Engineer: The target is an RNA methyltransferase from Actinomycetes: MAFDEELADRVRELIGPEPGLAEKRMFGGLAMLLNGNMAVGVRGQGGLLVRVDPDESDDLLVEPGADLMEMRGRRLRGWLTVAPSACRSDADLGRWVGRGWRTRGASPRSRRRGEPSHRAGSRS

The starting nanobody, numbered sequentially along its chain, is: EVQLVESGGGLVQPGRSLTLSCAASGFTTDAYGQGWYRQAPGKQRELVAAIESGGSYYADSVKGRFTISRDNAKNSIYLQMNSLRPEDTALYYCAANDLGTWRDYWGQGTQVTVSS

Predicted starting complex, target first:
Amino acid sequence: MAFDEELADRVRELIGPEPGLAEKRMFGGLAMLLNGNMAVGVRGQGGLLVRVDPDESDDLLVEPGADLMEMRGRRLRGWLTVAPSACRSDADLGRWVGRGWRTRGASPRSRRRGEPSHRAGSRS
Amino acid sequence: EVQLVESGGGLVQPGRSLTLSCAASGFTTDAYGQGWYRQAPGKQRELVAAIESGGSYYADSVKGRFTISRDNAKNSIYLQMNSLRPEDTALYYCAANDLGTWRDYWGQGTQVTVSS
Repeated sequence: MAFDEELADRVRELIGPEPGLAEKRMFGGLAMLLNGNMAVGVRGQGGLLVRVDPDESDDLLVEPGADLMEMRGRRLRGWLTVAPSACRSDADLGRWVGRGWRTRGASPRSRRRGEPSHRAGSRS
Repeated sequence: EVQLVESGGGLVQPGRSLTLSCAASGFTTDAYGQGWYRQAPGKQRELVAAIESGGSYYADSVKGRFTISRDNAKNSIYLQMNSLRPEDTALYYCAANDLGTWRDYWGQGTQVTVSS
């Protein structure tokens, strides 16, 4: 088994059915794409890969279990790994999934109640 | 455009070893993952081994016999195949997933034949 199937199911429940949603295996993990853009992945080594705005990476690194994705010595801004421990509670998982979904600019599901739509004045 | 070029296939006797190489070029950023798939005649293509951020993956059928590795300076991955068996006979494909576009890219394949 390459990725945590229970975590993947929890992510699916948070995203729900949505036009333009696709799942794609990524070697040992599972990527969830919105309109062809990767937003959240369930890693084969555990935890999540989350696409975020590159300019927000440093602010998000203070979160427990968050780190920049590292590929052979390069730390990649805009791509965060989220440790399995940071995905344990539904609240924490929901925040991370929501960040990836909002970065793709496409999911209005969590925003349908008139919340501000800009990053500077809107915090959950 | 991402390009992947495999080499190192051939005909070998059971119990022998081969090393496959895959040179990659053309990524706009980096590969999220790189790996080896294989397809035997009449069978579906299967993932054999992969490297992604944080580690490596191996199919159960090759664990303990095959080792994947990456050389960042040469932008290449390798598959060391030890204790080869006739059932390892297949066309071996190098694959990569481009991080920026999240698209998969494939090499042309290199044939490995394990026969007495």

Analyst: All structures and binding outcomes here are predicted, not measured.

Engineer: What does Y32A in the binder's CDR1 do?

Analyst: Predicted binding is about the same, so we keep the starting design. Tyrosine rests against target L49 and M69, while alanine only grazes M69 and M71. The ring appears dispensable in this setting.

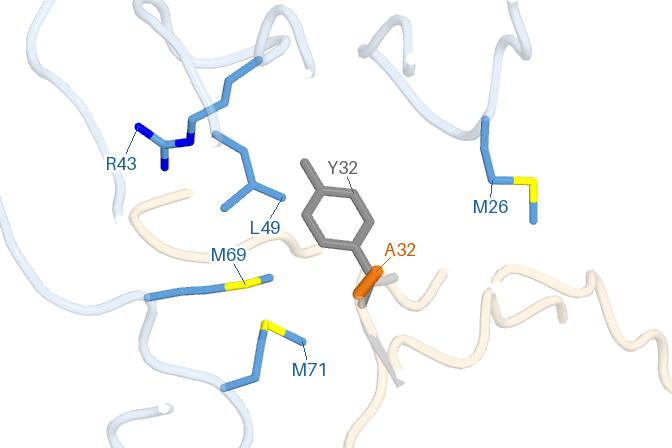
Y32A, with the old side chain gray, the new one orange, and target M26, R43, L49, M69 and M71 blue. Here and below, any dashes link polar atoms that lie close in one sampled model; the description keeps to bonds found in a majority of the models.

Engineer: And D30A in the same loop?

Analyst: It scores level with the start and is not kept. The salt bridge to target R74 disappears, as do binder S53's hydrogen bonds to target R43 and E70. Binder E52 gains a salt bridge to R43, which may compensate.

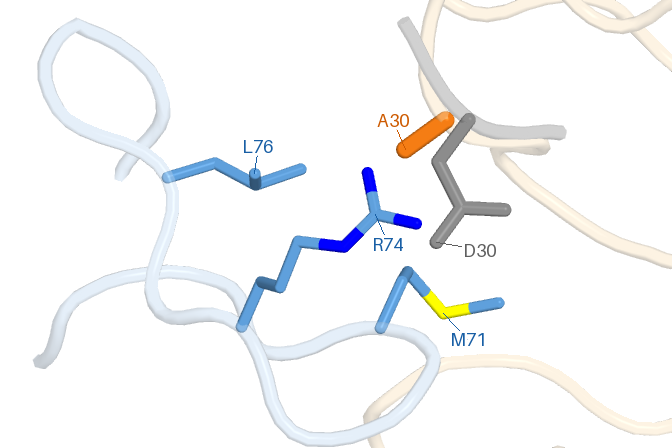
D30A beside target M71, R74 and L76.

Engineer: What about Y57F in CDR2?

Analyst: It is predicted to be harmless but no help, so Y57 stays. Tyrosine lies against target A2, whereas phenylalanine just brushes target Q45. The hydroxyl seems to contribute little.

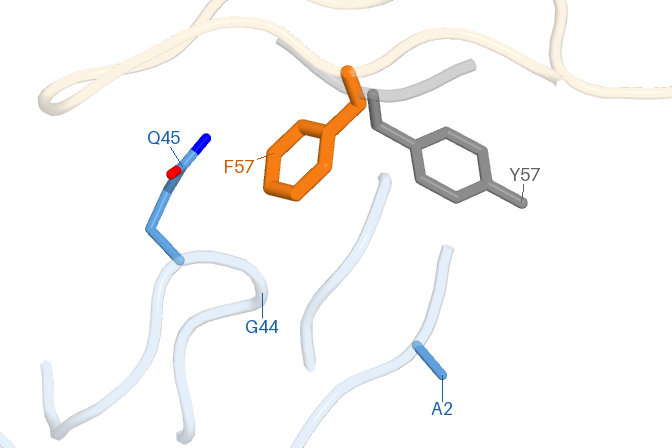
Y57F with target A2, G44 and Q45.

Engineer: How does R103D in CDR3 fare?

Analyst: Computed binding goes up, making this the best design so far. Arginine hardly reaches target K24, but aspartate forms a salt bridge with it, plausibly turning repulsion into attraction. Nearby, binder G100 gains a backbone hydrogen bond with target M38, and the backbone bond to K24 passes from binder W102 to T101.

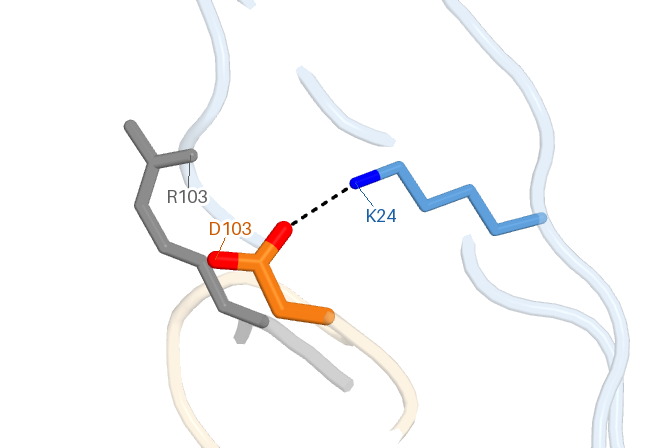
R103D beside target K24.

Engineer: Building on that, what does G35E in CDR1 do?

Analyst: Predicted binding is far weaker, and we keep glycine. It sits at the edge of target F27, and with glutamate the binder cannot be placed reliably. Perhaps there is no room for a long, charged side chain beside that ring.

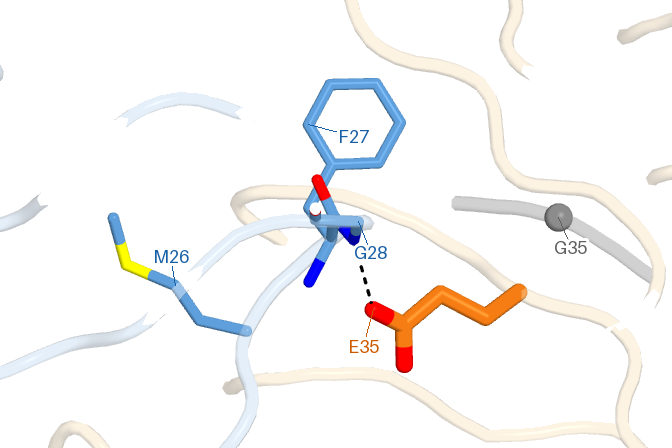
G35E with target M26, F27 and G28.

Engineer: And N97D in CDR3?

Analyst: This variant scores far below the best design so far and is dropped. Both residues lie against target M26 and F27, and aspartate even adds a hydrogen bond to F27's backbone. However, binder E52 loses contact with target Q45, and binder S53 loses its bonds to target R43 and E70. Burying a charge beside hydrophobic residues may cost more than the new bond repays.

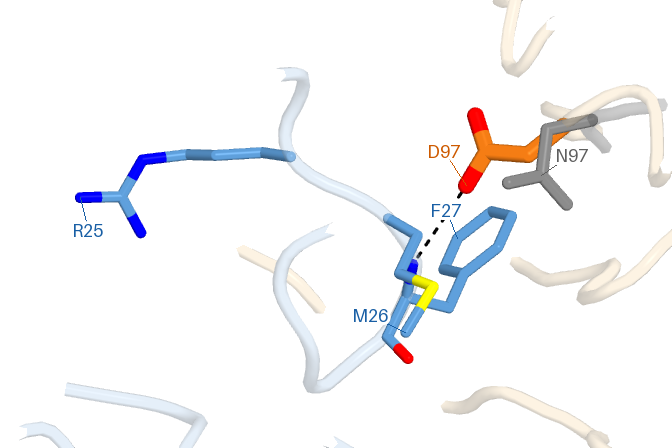
N97D with target R25, M26 and F27.

Engineer: What happens with L99I, further along CDR3?

Analyst: It is predicted to weaken binding, so leucine stays. Either side chain contacts target M69 and W79, but binder T101 loses its backbone bond to target K24. Branching closer to the backbone may nudge the loop out of position.

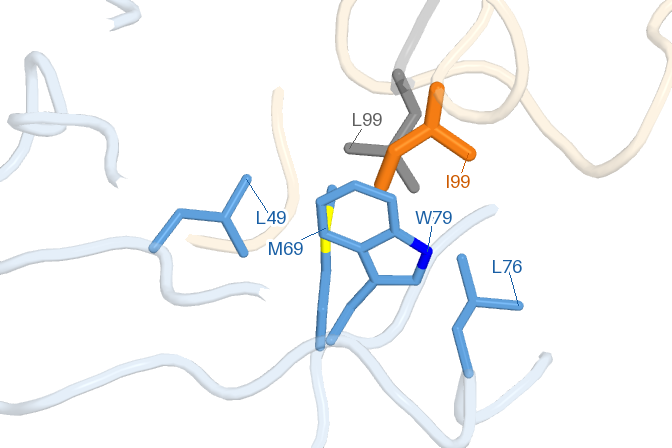
L99I among target L49, M69, L76 and W79.

Engineer: How about T29I in CDR1?

Analyst: Predicted binding is stronger, and the change joins R103D. Threonine and isoleucine both merely skim target R72. Elsewhere, binder Y37 gains contact with target M26, while binder S53 loses its bond to target R43. These contacts do not clearly explain the gain.

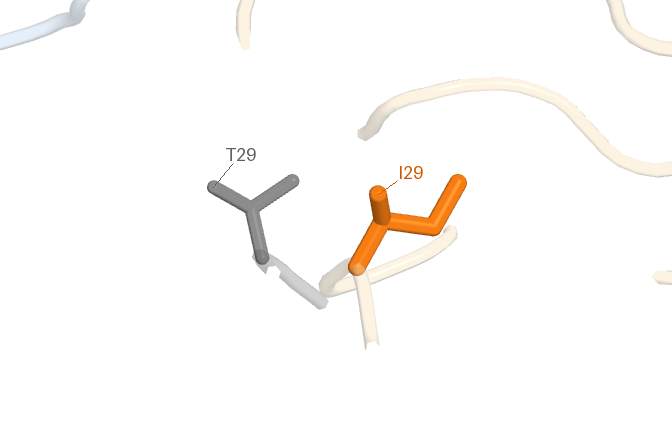
T29I, with the old binder overlaid on the new pose and no target residue close enough to draw.

Engineer: What does G100A in CDR3 do?

Analyst: Computed binding holds steady, and glycine is retained. Alanine preserves the backbone hydrogen bond with target M38 and adds contact with target W79. A methyl group apparently fits without adding much.

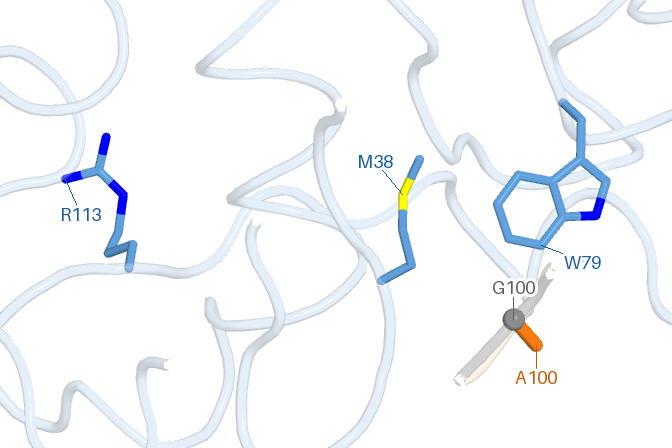
G100A with target M38, W79 and R113.

Engineer: Back at binder position 97, what about N97V?

Analyst: That is predicted to be harmful, so asparagine remains. Valine still meets target M26 and F27, but binder Y32 loses contact with F27, and binder R70 with target R72. Hydrophobicity alone seems insufficient here, and asparagine's shape or neutral amide may matter.

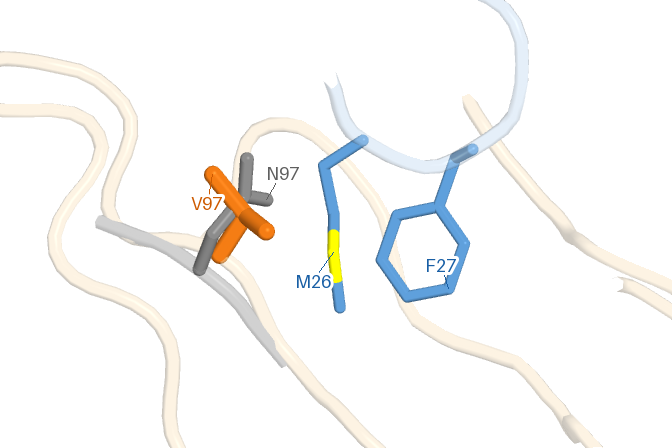
N97V beside target M26 and F27.

Engineer: And T101V in the same loop?

Analyst: Computed binding goes down sharply, and the change is discarded. Threonine's backbone bonds to target K24, whereas valine only brushes target L33, G36 and N37. Binder W102 also loses contact with target R25 and G29. Since the two side chains are similar in shape, the hydroxyl may be what holds this stretch in place.

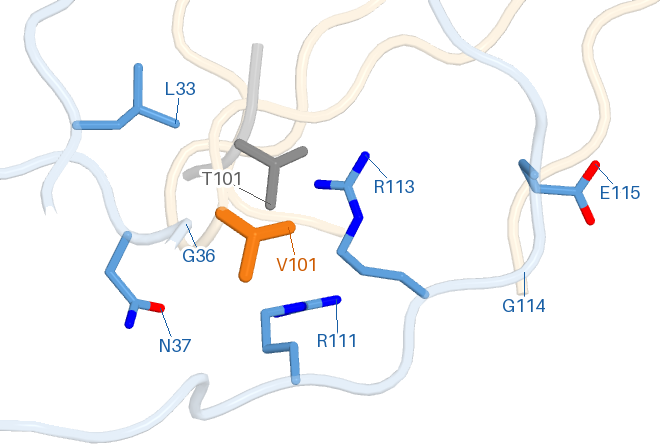
T101V with target residues including L33, G36 and N37.

Engineer: How does Q34M in CDR1 compare?

Analyst: It scores far below the best design so far, so glutamine stays. Neither residue makes much contact with target F27. But binder Y32 leaves target F27 and L49 and bonds to target R72, while binder Y37 loses target M26. Glutamine may help position these aromatic neighbours.

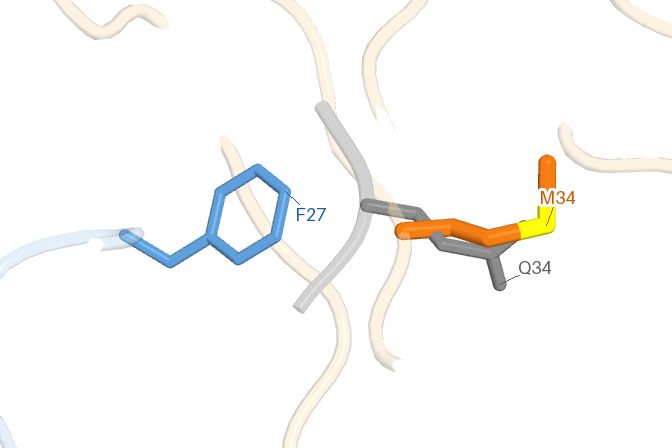
Q34M beside target F27.

Engineer: What about D103N in CDR3?

Analyst: Predicted binding is weaker, and we keep aspartate. The salt bridge to target K24 becomes a hydrogen bond, with no other contacts changing. Because the side chains are nearly the same size, this points to the value of the negative charge.

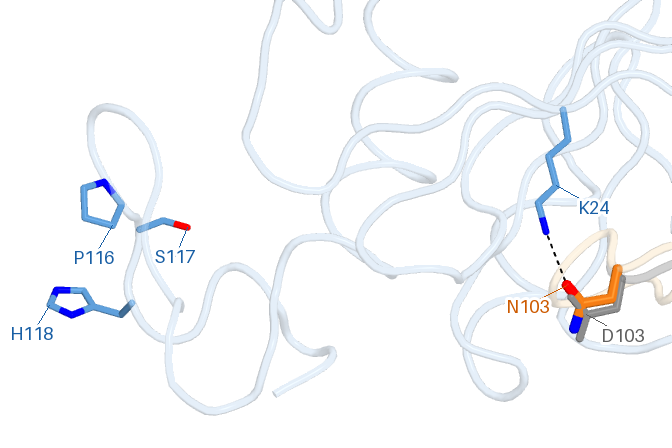
D103N with target K24, P116, S117 and H118.

Engineer: And G55L in CDR2?

Analyst: It is predicted to strengthen binding and is carried forward with T29I and R103D. Glycine's backbone hydrogen bond to target Q45 gives way to leucine packing against that residue, and binder E52 gains backbone and side-chain bonds to it. This fuller engagement of Q45 probably explains the benefit.

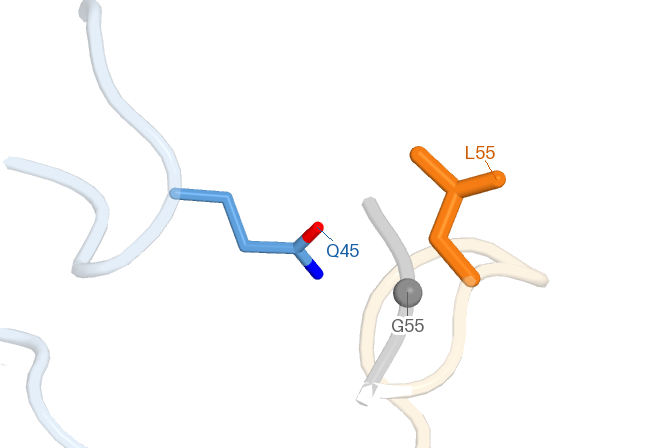
G55L beside target Q45.

Engineer: What does N97W do in CDR3?

Analyst: Computed binding falls steeply, so asparagine is kept. It fits against target M26 and F27, whereas tryptophan yields no dependable bound arrangement. The large ring is probably too bulky for this spot.

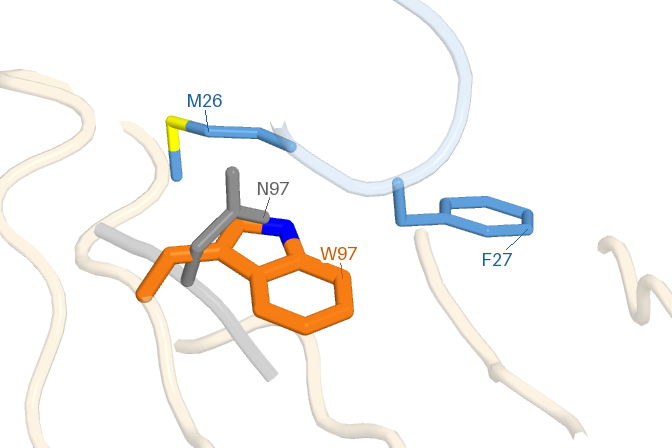
N97W with target M26 and F27.

Engineer: How about I29E in CDR1?

Analyst: It is predicted to be very harmful and is not adopted. In the best design so far, I29's backbone bonds to target R72, but glutamate makes no consistent contact. Binder Y32 also loses target F27 and G29, and binder E52 loses its backbone bond to target Q45. Isoleucine may support the loop's shape in a way a charged residue cannot.

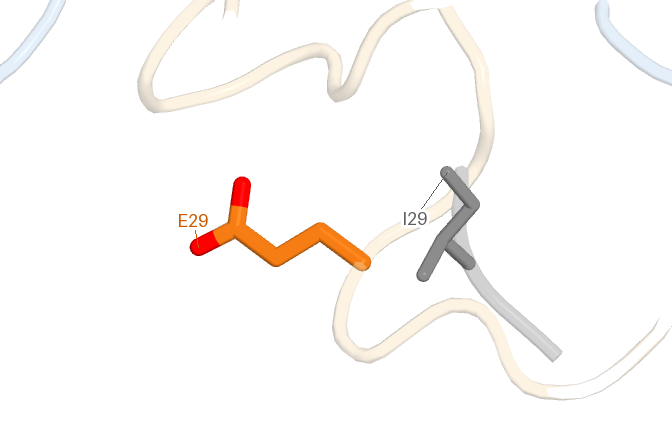
I29E, with no target residue close enough to draw.

Engineer: Which variant ranks highest overall?

Analyst: The one combining T29I, G55L and R103D, whose predicted binding is far stronger than the start's: EVQLVESGGGLVQPGRSLTLSCAASGFTIDAYGQGWYRQAPGKQRELVAAIESGLSYYADSVKGRFTISRDNAKNSIYLQMNSLRPEDTALYYCAANDLGTWDDYWGQGTQVTVSS

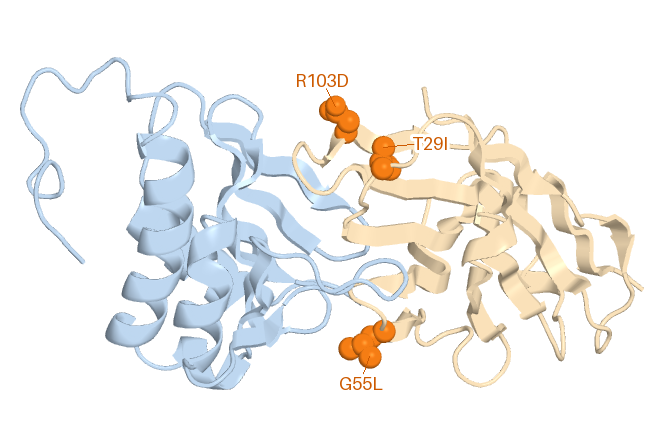
The whole final complex, with the target pale blue, the binder pale orange and the side chains that differ from the start as orange spheres.

Engineer: So what does this target want from a binder?

Analyst: The predictions favor hydrophobic packing flanked by matched polar contacts. Binder Y32, Y37, L47, A50, A95 and N97 surround target F27, while binder W102 lies along target K24 to M26, G29 to A31, and M38. Binder position 103 favors a negative charge facing target K24. Leucine is preferred to glycine at 55, against target Q45, and to isoleucine at 99, against target M69 and W79.

They also favor binder residues that seem to shape the loops or leave room: hydrophobic I29, polar Q34 and T101, tiny G35 and compact, neutral N97. The changes tried at binder positions 30, 32, 57 and 100 make little predicted difference. Avoid glutamate at 29 or 35, methionine at 34, negative charge, branching or bulk at 97, and removing the hydroxyl at 101 or the charge at 103.